# Fitting a nanobody to a bacterial VRR-NUC domain

How does a binder cover an oily patch while also satisfying the polar groups around it? That is the problem posed by this bacterial VRR-NUC domain-containing protein, where a helix and neighbouring strands offer hydrophobic side chains, exposed backbone and a rim of charges.

The target sequence: MRESTLQRRAIEYLRESGAYVFKVVGSAMQQRGTPDILCCYRGRMMGIEFKQPCKKPTKLQEVELQKIRDSGGIGVVIDDLM

The starting nanobody: EVQLVESGGGLVQAGGSLRLSCVASGISIKDLTLAWYRQPPGNERDWVATIILGYTSYADSVKGRFTVSRDNAKNTLYLQMNSLEPEDTATYYCWDSDNRIWGQGTLVTVSS

Modelled complex:
């Protein structure tokens, strides 16, 4: 499954589950390594990277996810649908 | 009183397998966001895996070898660890992200 299809389906599922979902669209002014999706779920910040099953996040992306976890949020990499 | 209790740790040879359990009491684990962390001797606590809604997510170092799951009937979170390596040696903790509760930990030692 392509990353864009995985992302779209995940956004739909998260919104149906009650999350406020913000899709991060890259720009030159944006901090590098920002997760593809930021959302608020059950009062917690969540950062999500989407990858195809054979791919992994860059080291910078993983550092940003870990910063989210260290701050009390949820940082995850999703490479498949439920 | 909400408690999380890990078990299943022990000494295992490289290439072996273990299944860790985290039994919750005082709260239902259904719909919770739960995670496994590990703390290698003398090091900081590292994220291992998360289960949230219908998703599971893994640290790159354990992906393909470890599987997180939950059994709502037993109120238990599991971590199946296969193809263990000496670098997997750590105290493993379960974490309830919603209530911010840690378990007490279970030690896993992987010998070469």
């Amino acid at each position: 499954m392509r990353e864009s299809t995985l992302q779209r389906r995940a956004i739909e599922y998260l919104r149906e589950s009650g999350a406020y979902v913000f899709k991060v669209v890259g720009s030159a002014m944006q901090q590098r390594g920002t997760p593809d999706i930021l959302c608020c779920y059950r009062g917690r910040m969540m950062g999500i990277e989407f990858k195809q099953p054979c791919k992994k996040p860059t080291k910078l992306q993983e550092v940003e996810l870990q910063k989210i976890r260290d701050s009390g949020g949820i940082g995850v990499v999703i490479d498949d649908l439920m | 009183e909400v408690q999380l209790v890990e078990s299943g740790g022990g000494l295992v040879q490289a290439g072996g397998s273990l299944r860790l359990s985290c039994v919750a009491s005082g709260i239902s684990i259904k719909d919770l966001t739960l995670a496994w962390y590990r703390q290698p001797p003398g090091n900081e606590r590292d994220w291992v895996a998360t289960i949230i809604l219908g998703y599971t997510s893994y640290a790159d170092s354990v992906k393909g070898r470890f599987t997180v799951s939950r059994d709502n009937a037993k109120n238990t979170l599991y971590l199946q660890m296969n193809s263990l390596e000496p670098e997997d040696t750590a105290t493993y903790y379960c974490w309830d992200s919603d209530n911010r509760i840690w378990g007490q930990g279970t030690l896993v030692t992987v010998s070469s």

Residues are numbered sequentially along each chain, not by an antibody scheme. Every structure here, and every gain, loss or tie, is a computed estimate rather than a measurement. Each mutant is built on and compared with the working design, the best so far, which changes only when a mutant improves on it.

## 1. Y55M

What happens when methionine replaces an aromatic ring in the binder's CDR2? Computed binding stays about the same. Y55 lies against the target's A10, Y13, I78 and M82, whereas M55 keeps I78 and finds L81, and the binder's I52 loses touch with target I74. A flexible hydrophobic chain seems an adequate substitute.

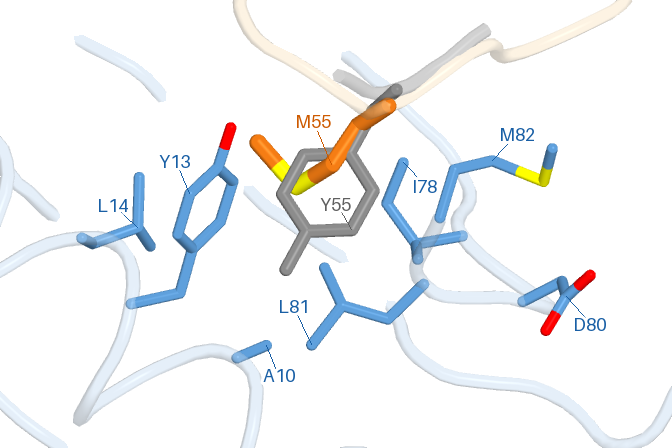
Y55M near target A10, Y13, I78 and L81, with the old side chain gray, the new one orange and target residues blue. These views use one predicted model apiece and draw its polar contacts as dashes; a bond that most other predictions lack is treated as absent in the text.

## 2. S57F

Can phenylalanine stand in for CDR2's S57? The replacement is predicted to destabilize the complex severely. Serine rests against target V76 and hydrogen-bonds to the backbone of V77, while the mutant yields no reliable binding geometry. A ring probably cannot fit so close to the strand.

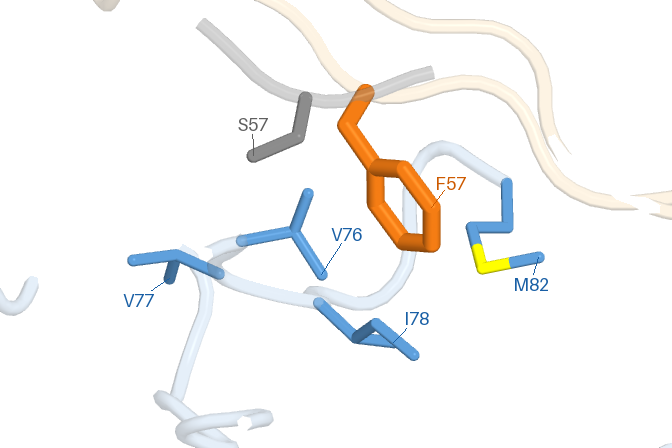
S57F with target V76, V77 and I78.

## 3. I52V and Y55F

What if CDR2 sheds a methyl group at 52 and a hydroxyl at 55? Predicted affinity hardly moves. V52 keeps the target's Y41 but gives up M46 and I74, while F55 trades A10 and M82 for L14 and L81. Each change may be harmless, or they may cancel.

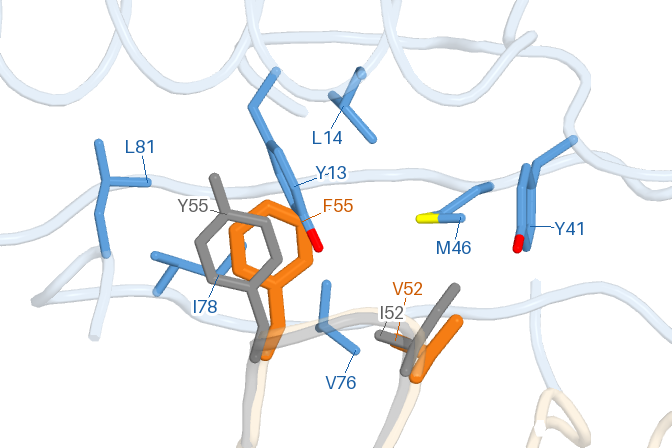
I52V and Y55F among target Y13, L14, Y41, M46 and I78.

## 4. D31G and L53Y

How does glycine in CDR1 combine with tyrosine in CDR2? This mutant is expected to be a much weaker binder, and cannot be placed with confidence. D31 only grazes target R42, whereas L53 nestles among Y13, S17 and Y41. Crowding there is plausible, but a more flexible CDR1 could also contribute.

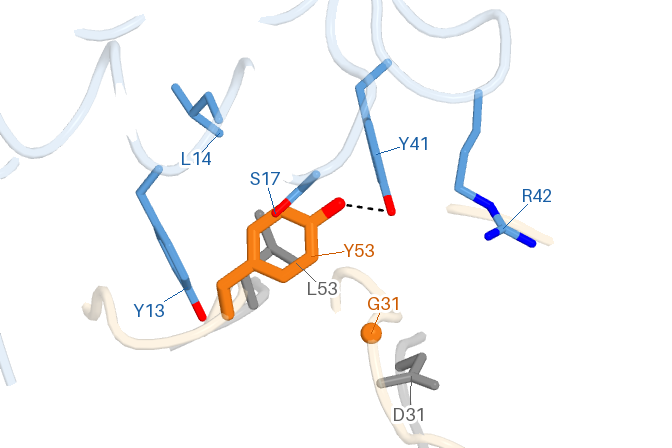
D31G and L53Y with target Y13, S17, Y41 and R42.

## 5. L53V

What about valine at 53, with nothing else changed? Computed binding goes down sharply, and no dependable arrangement of the complex emerges. Valine is shorter and branches nearer the backbone, so it may fail to span the space between the target's helix and Y41.

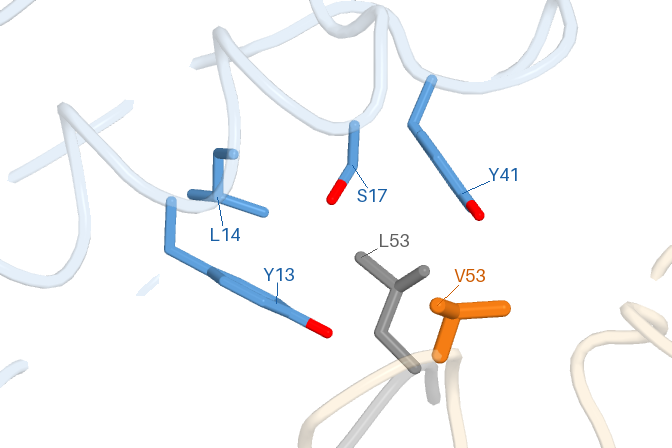
L53V beside target Y13, S17 and Y41.

## 6. G54K and Y55W

What follows from enlarging two adjacent CDR2 residues? The pair is predicted to stabilize the complex. G54 merely brushes the target, but K54 lies along Y13 and L81 and hydrogen-bonds to Y13 through its own backbone. W55 retains A10, Y13 and I78, adding L14 and L81 in place of M82.

Fuller coverage of the hydrophobic patch may explain the gain, though neither replacement can be credited alone. Both enter the working design.

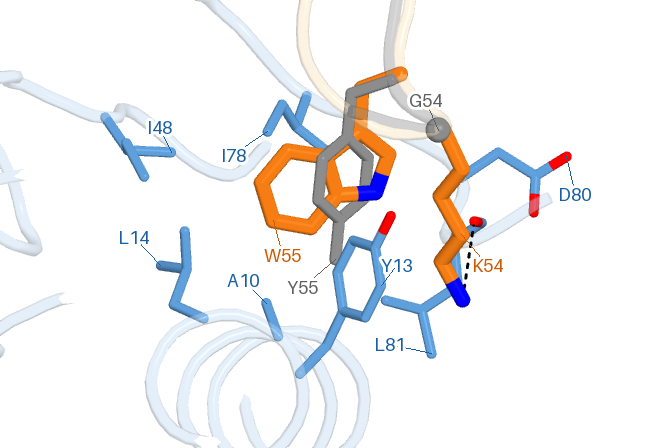
G54K and Y55W against target A10, Y13, L14, I78 and L81.

## 7. L53V

How does valine fare with K54 and W55 beside it? It is expected to reduce affinity. V53 still touches the target's Y13 and Y41 but misses S17, and K54 loses its backbone hydrogen bond to Y13. Leucine may help position the neighbouring loop.

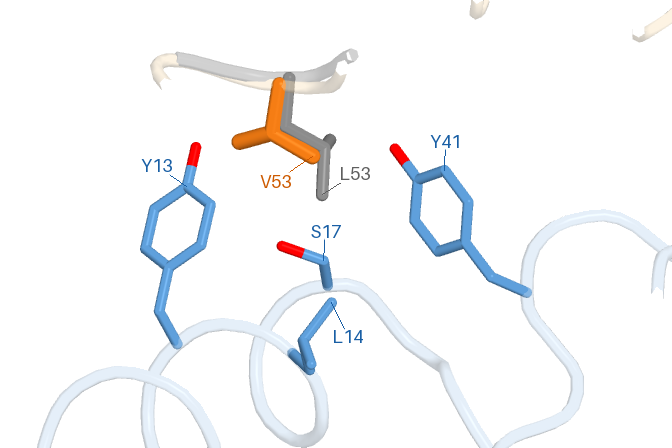
L53V with target Y13, L14, S17 and Y41.

## 8. L53I and S97R

What about isoleucine at 53 together with arginine in CDR3? They are predicted to diminish binding greatly, leaving the docking uncertain. S97 hydrogen-bonds to target R44 through both backbone and side chain, so an arginine here would face a like charge. Altered branching at 53 could also hurt.

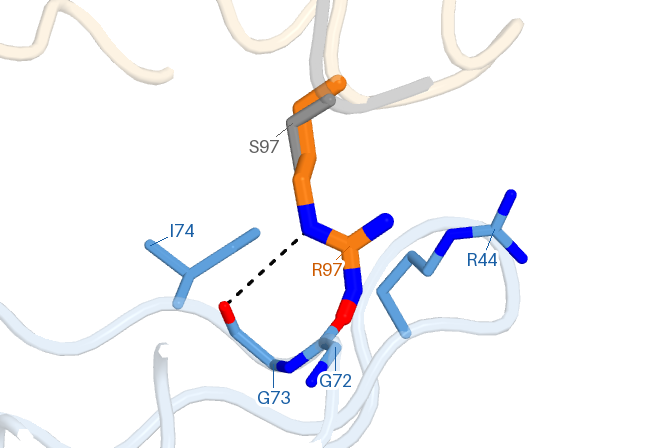
S97R near target R44, G72 and I74.

## 9. L53I and D98A

Suppose that isoleucine is paired instead with alanine at 98? Computed binding again falls steeply. I53 misses the target's S17, and A98 forfeits the salt bridge to R42 while keeping a backbone hydrogen bond to R44. The binder also loses K54's bond to Y13 and S97's side-chain bond to R44. The CDR2 losses echo those with valine, but the blame cannot be divided.

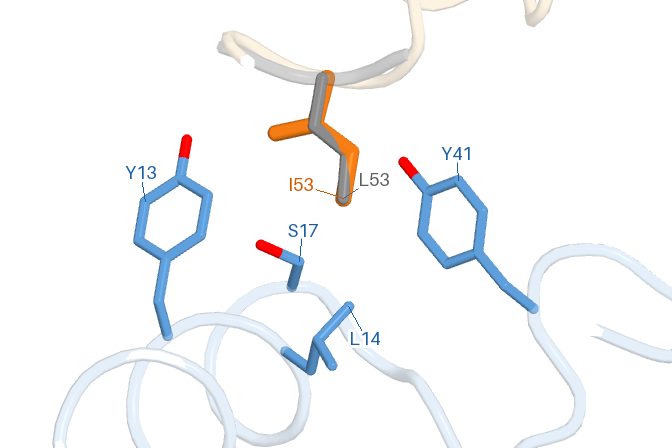
L53I beside target Y13, S17 and Y41.

## 10. D31E

Does a longer acid in CDR1 matter? Expected affinity is essentially unchanged. E31 forms a salt bridge with target R42, which D31 scarcely reaches. At an exposed edge, such a pair may only repay the cost of displacing water, and D31 stays.

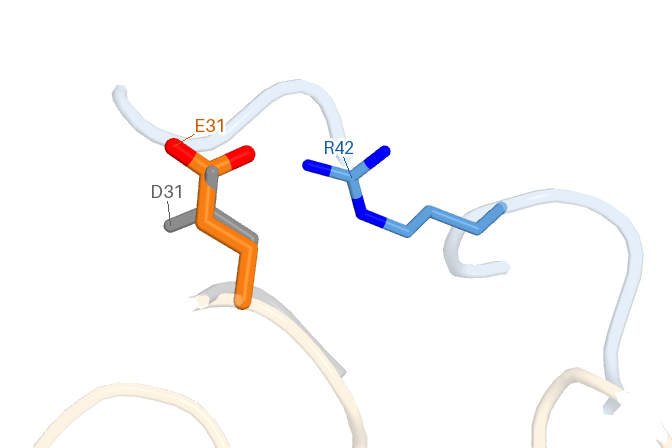
D31E with target R42.

## 11. K54R and S57Y

How do arginine at 54 and tyrosine at 57 fare together? The mutant is expected to be a far weaker binder. R54 keeps its hold on target Y13 but loses L81. Y57 gives up V76 and the hydrogen bond to V77, only skimming the surface.

The binder's W47, T50 and L53 part from target R69, V76 and S17 respectively, although D31 gains a backbone bond to Y41. Given S57F, the ring at 57 is the likelier cause, perhaps levering the surfaces apart.

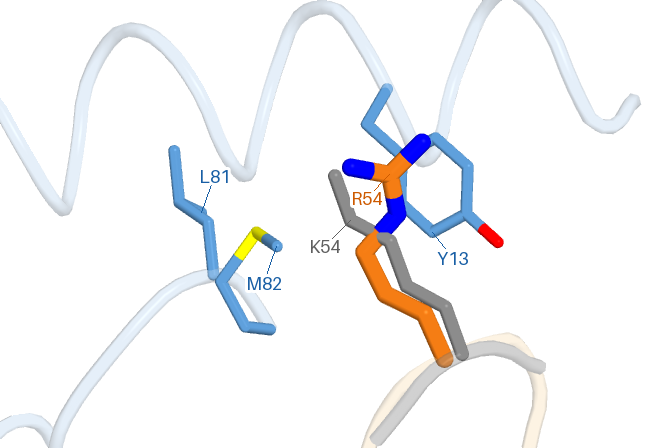
K54R near target Y13, L81 and M82.

## 12. L53A and S57G

What if both of these CDR2 side chains shrink? The replacements are predicted to destabilize the complex strongly, and no trustworthy model results. Alanine lacks leucine's reach toward target Y13, S17 and Y41, and glycine has no hydroxyl to offer V77. Either loss might suffice.

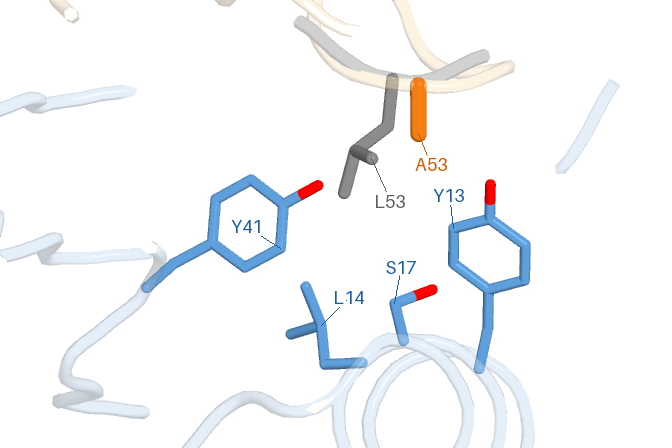
L53A with target Y13, S17 and Y41.

## 13. S97R

What does arginine at 97 do by itself? Computed binding drops heavily, with no well-defined placement. This replacement alone could therefore account for mutant 8, plausibly through bulk and repulsion beside target R44.

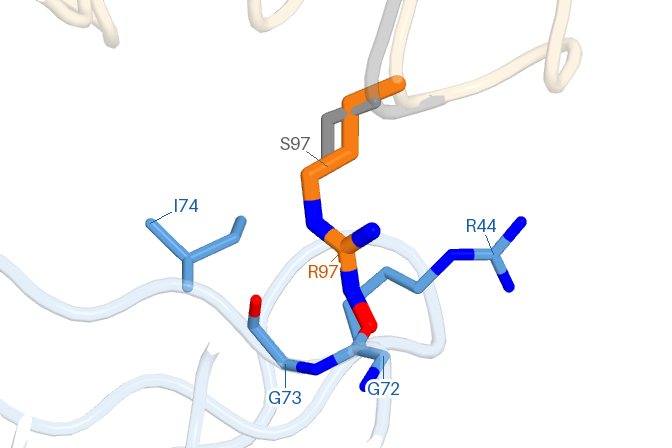
S97R beside target R44, G73 and I74.

## 14. I52V

And valine at 52, now on its own? It is expected to enhance affinity, and joins the working design. V52 keeps target Y41 and M46 but loses I74, and the binder's S97 loses its side-chain bond to R44. These contacts do not explain the gain. The result differs from mutant 3, where positions 54 and 55 held other residues.

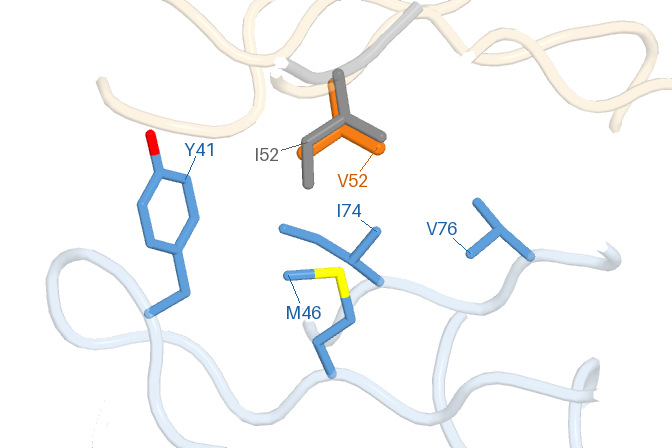
I52V among target Y41, M46 and I74.

## 15. D98Q

What happens when an amide replaces the acid in CDR3? Predicted binding holds roughly level, so D98 remains. Q98 leans against target R42 without a salt bridge and preserves the backbone bond to R44. The charge thus looks dispensable when a substantial polar side chain takes its place.

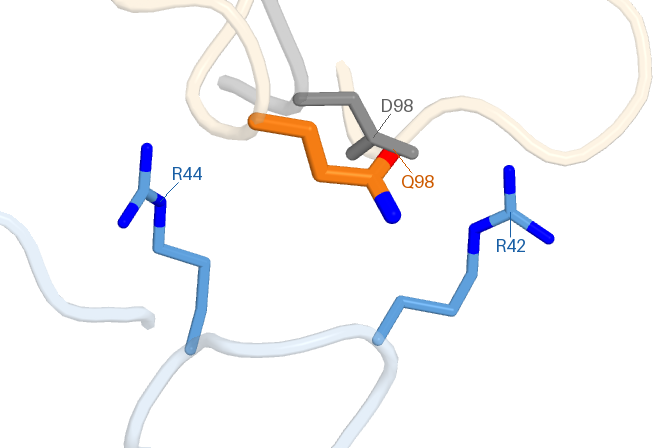
D98Q with target R42 and R44.

## 16. L53V

How does valine at 53 behave next to V52? It is predicted to diminish binding. Once more the contact with target S17 disappears, along with K54's backbone bond to Y13, which suggests that leucine's reach matters whichever residue precedes it here.

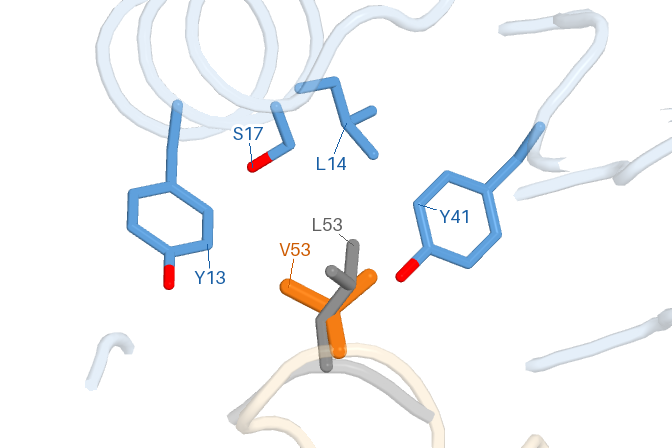
L53V near target Y13, S17 and Y41.

## 17. S97N

What does asparagine do at 97? It is predicted to boost binding, and is carried forward. Serine at this stage and asparagine both hydrogen-bond to target R44 through the backbone, so the residue's own contacts leave the improvement unexplained.

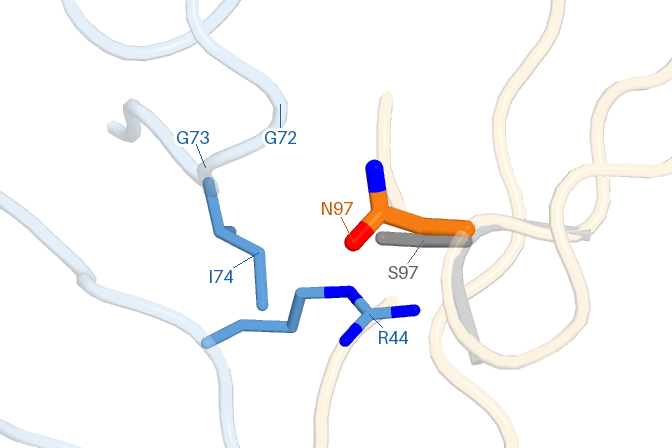
S97N with target R44, G72 and I74.

## 18. W55Y and N97E

What if tyrosine returns to 55 while 97 becomes acidic? Computed binding goes down a long way. E97 gains a salt bridge to target R44 and touches I74, but the binder's V52 loses its I74 contact, which the working design has regained. Y55 keeps only Y13 and I78, where tryptophan now also covers A10, L14, I48 and M82. Lost hydrophobic coverage may outweigh the ion pair, though the two replacements are not separated.

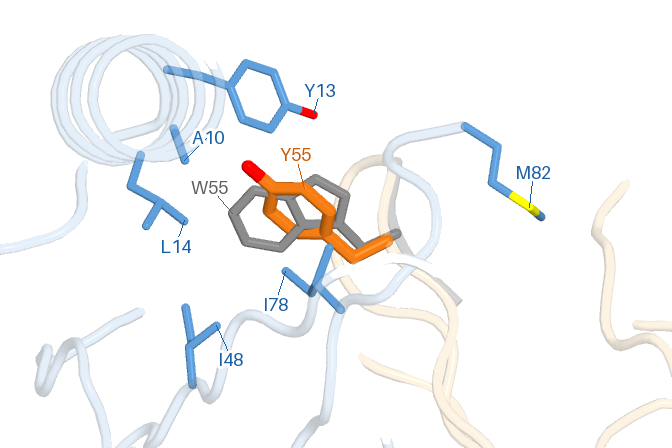
W55Y against target A10, Y13, L14, I48, I78 and M82.

## What the target asks for

The best design overall is mutant 17, carrying I52V, G54K, Y55W and S97N. It is expected to be a much stronger binder than the start, and its interface is modelled with confidence.

Its sequence: EVQLVESGGGLVQAGGSLRLSCVASGISIKDLTLAWYRQPPGNERDWVATIVLKWTSYADSVKGRFTVSRDNAKNTLYLQMNSLEPEDTATYYCWDNDNRIWGQGTLVTVSS

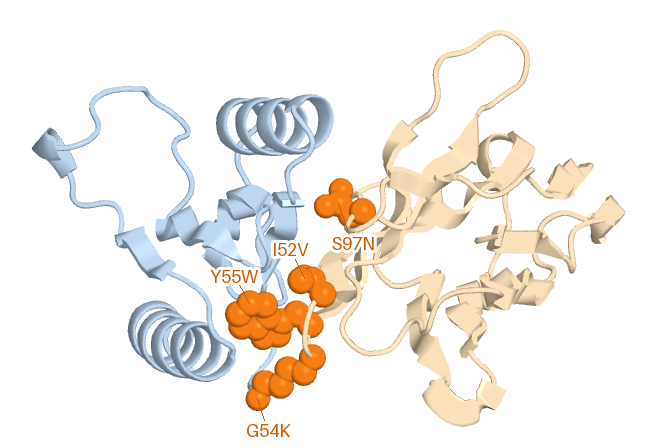
The final complex, with the target pale blue, the binder pale orange and side chains that differ from the start as orange spheres.

The predictions favor an interface carried by CDR2: valine at 52 against target Y41 and M46, leucine at 53 between Y13, S17 and Y41, and lysine at 54 paired with tryptophan at 55 over the helix and I78. Position 57 suits a small serine that can bond to the target's V77 backbone.

In CDR3, they favor neutral asparagine at 97 beside target R44, and accept aspartate or glutamine at 98. The framework's W47, D60 and K63 meet target R69, K56 and D79, but their importance is untested.

The things to avoid are shorter or β-branched residues at 53, rings at 57 and arginine at 97. An extra salt bridge is no guarantee of better predicted binding, and close fit appears to count for more.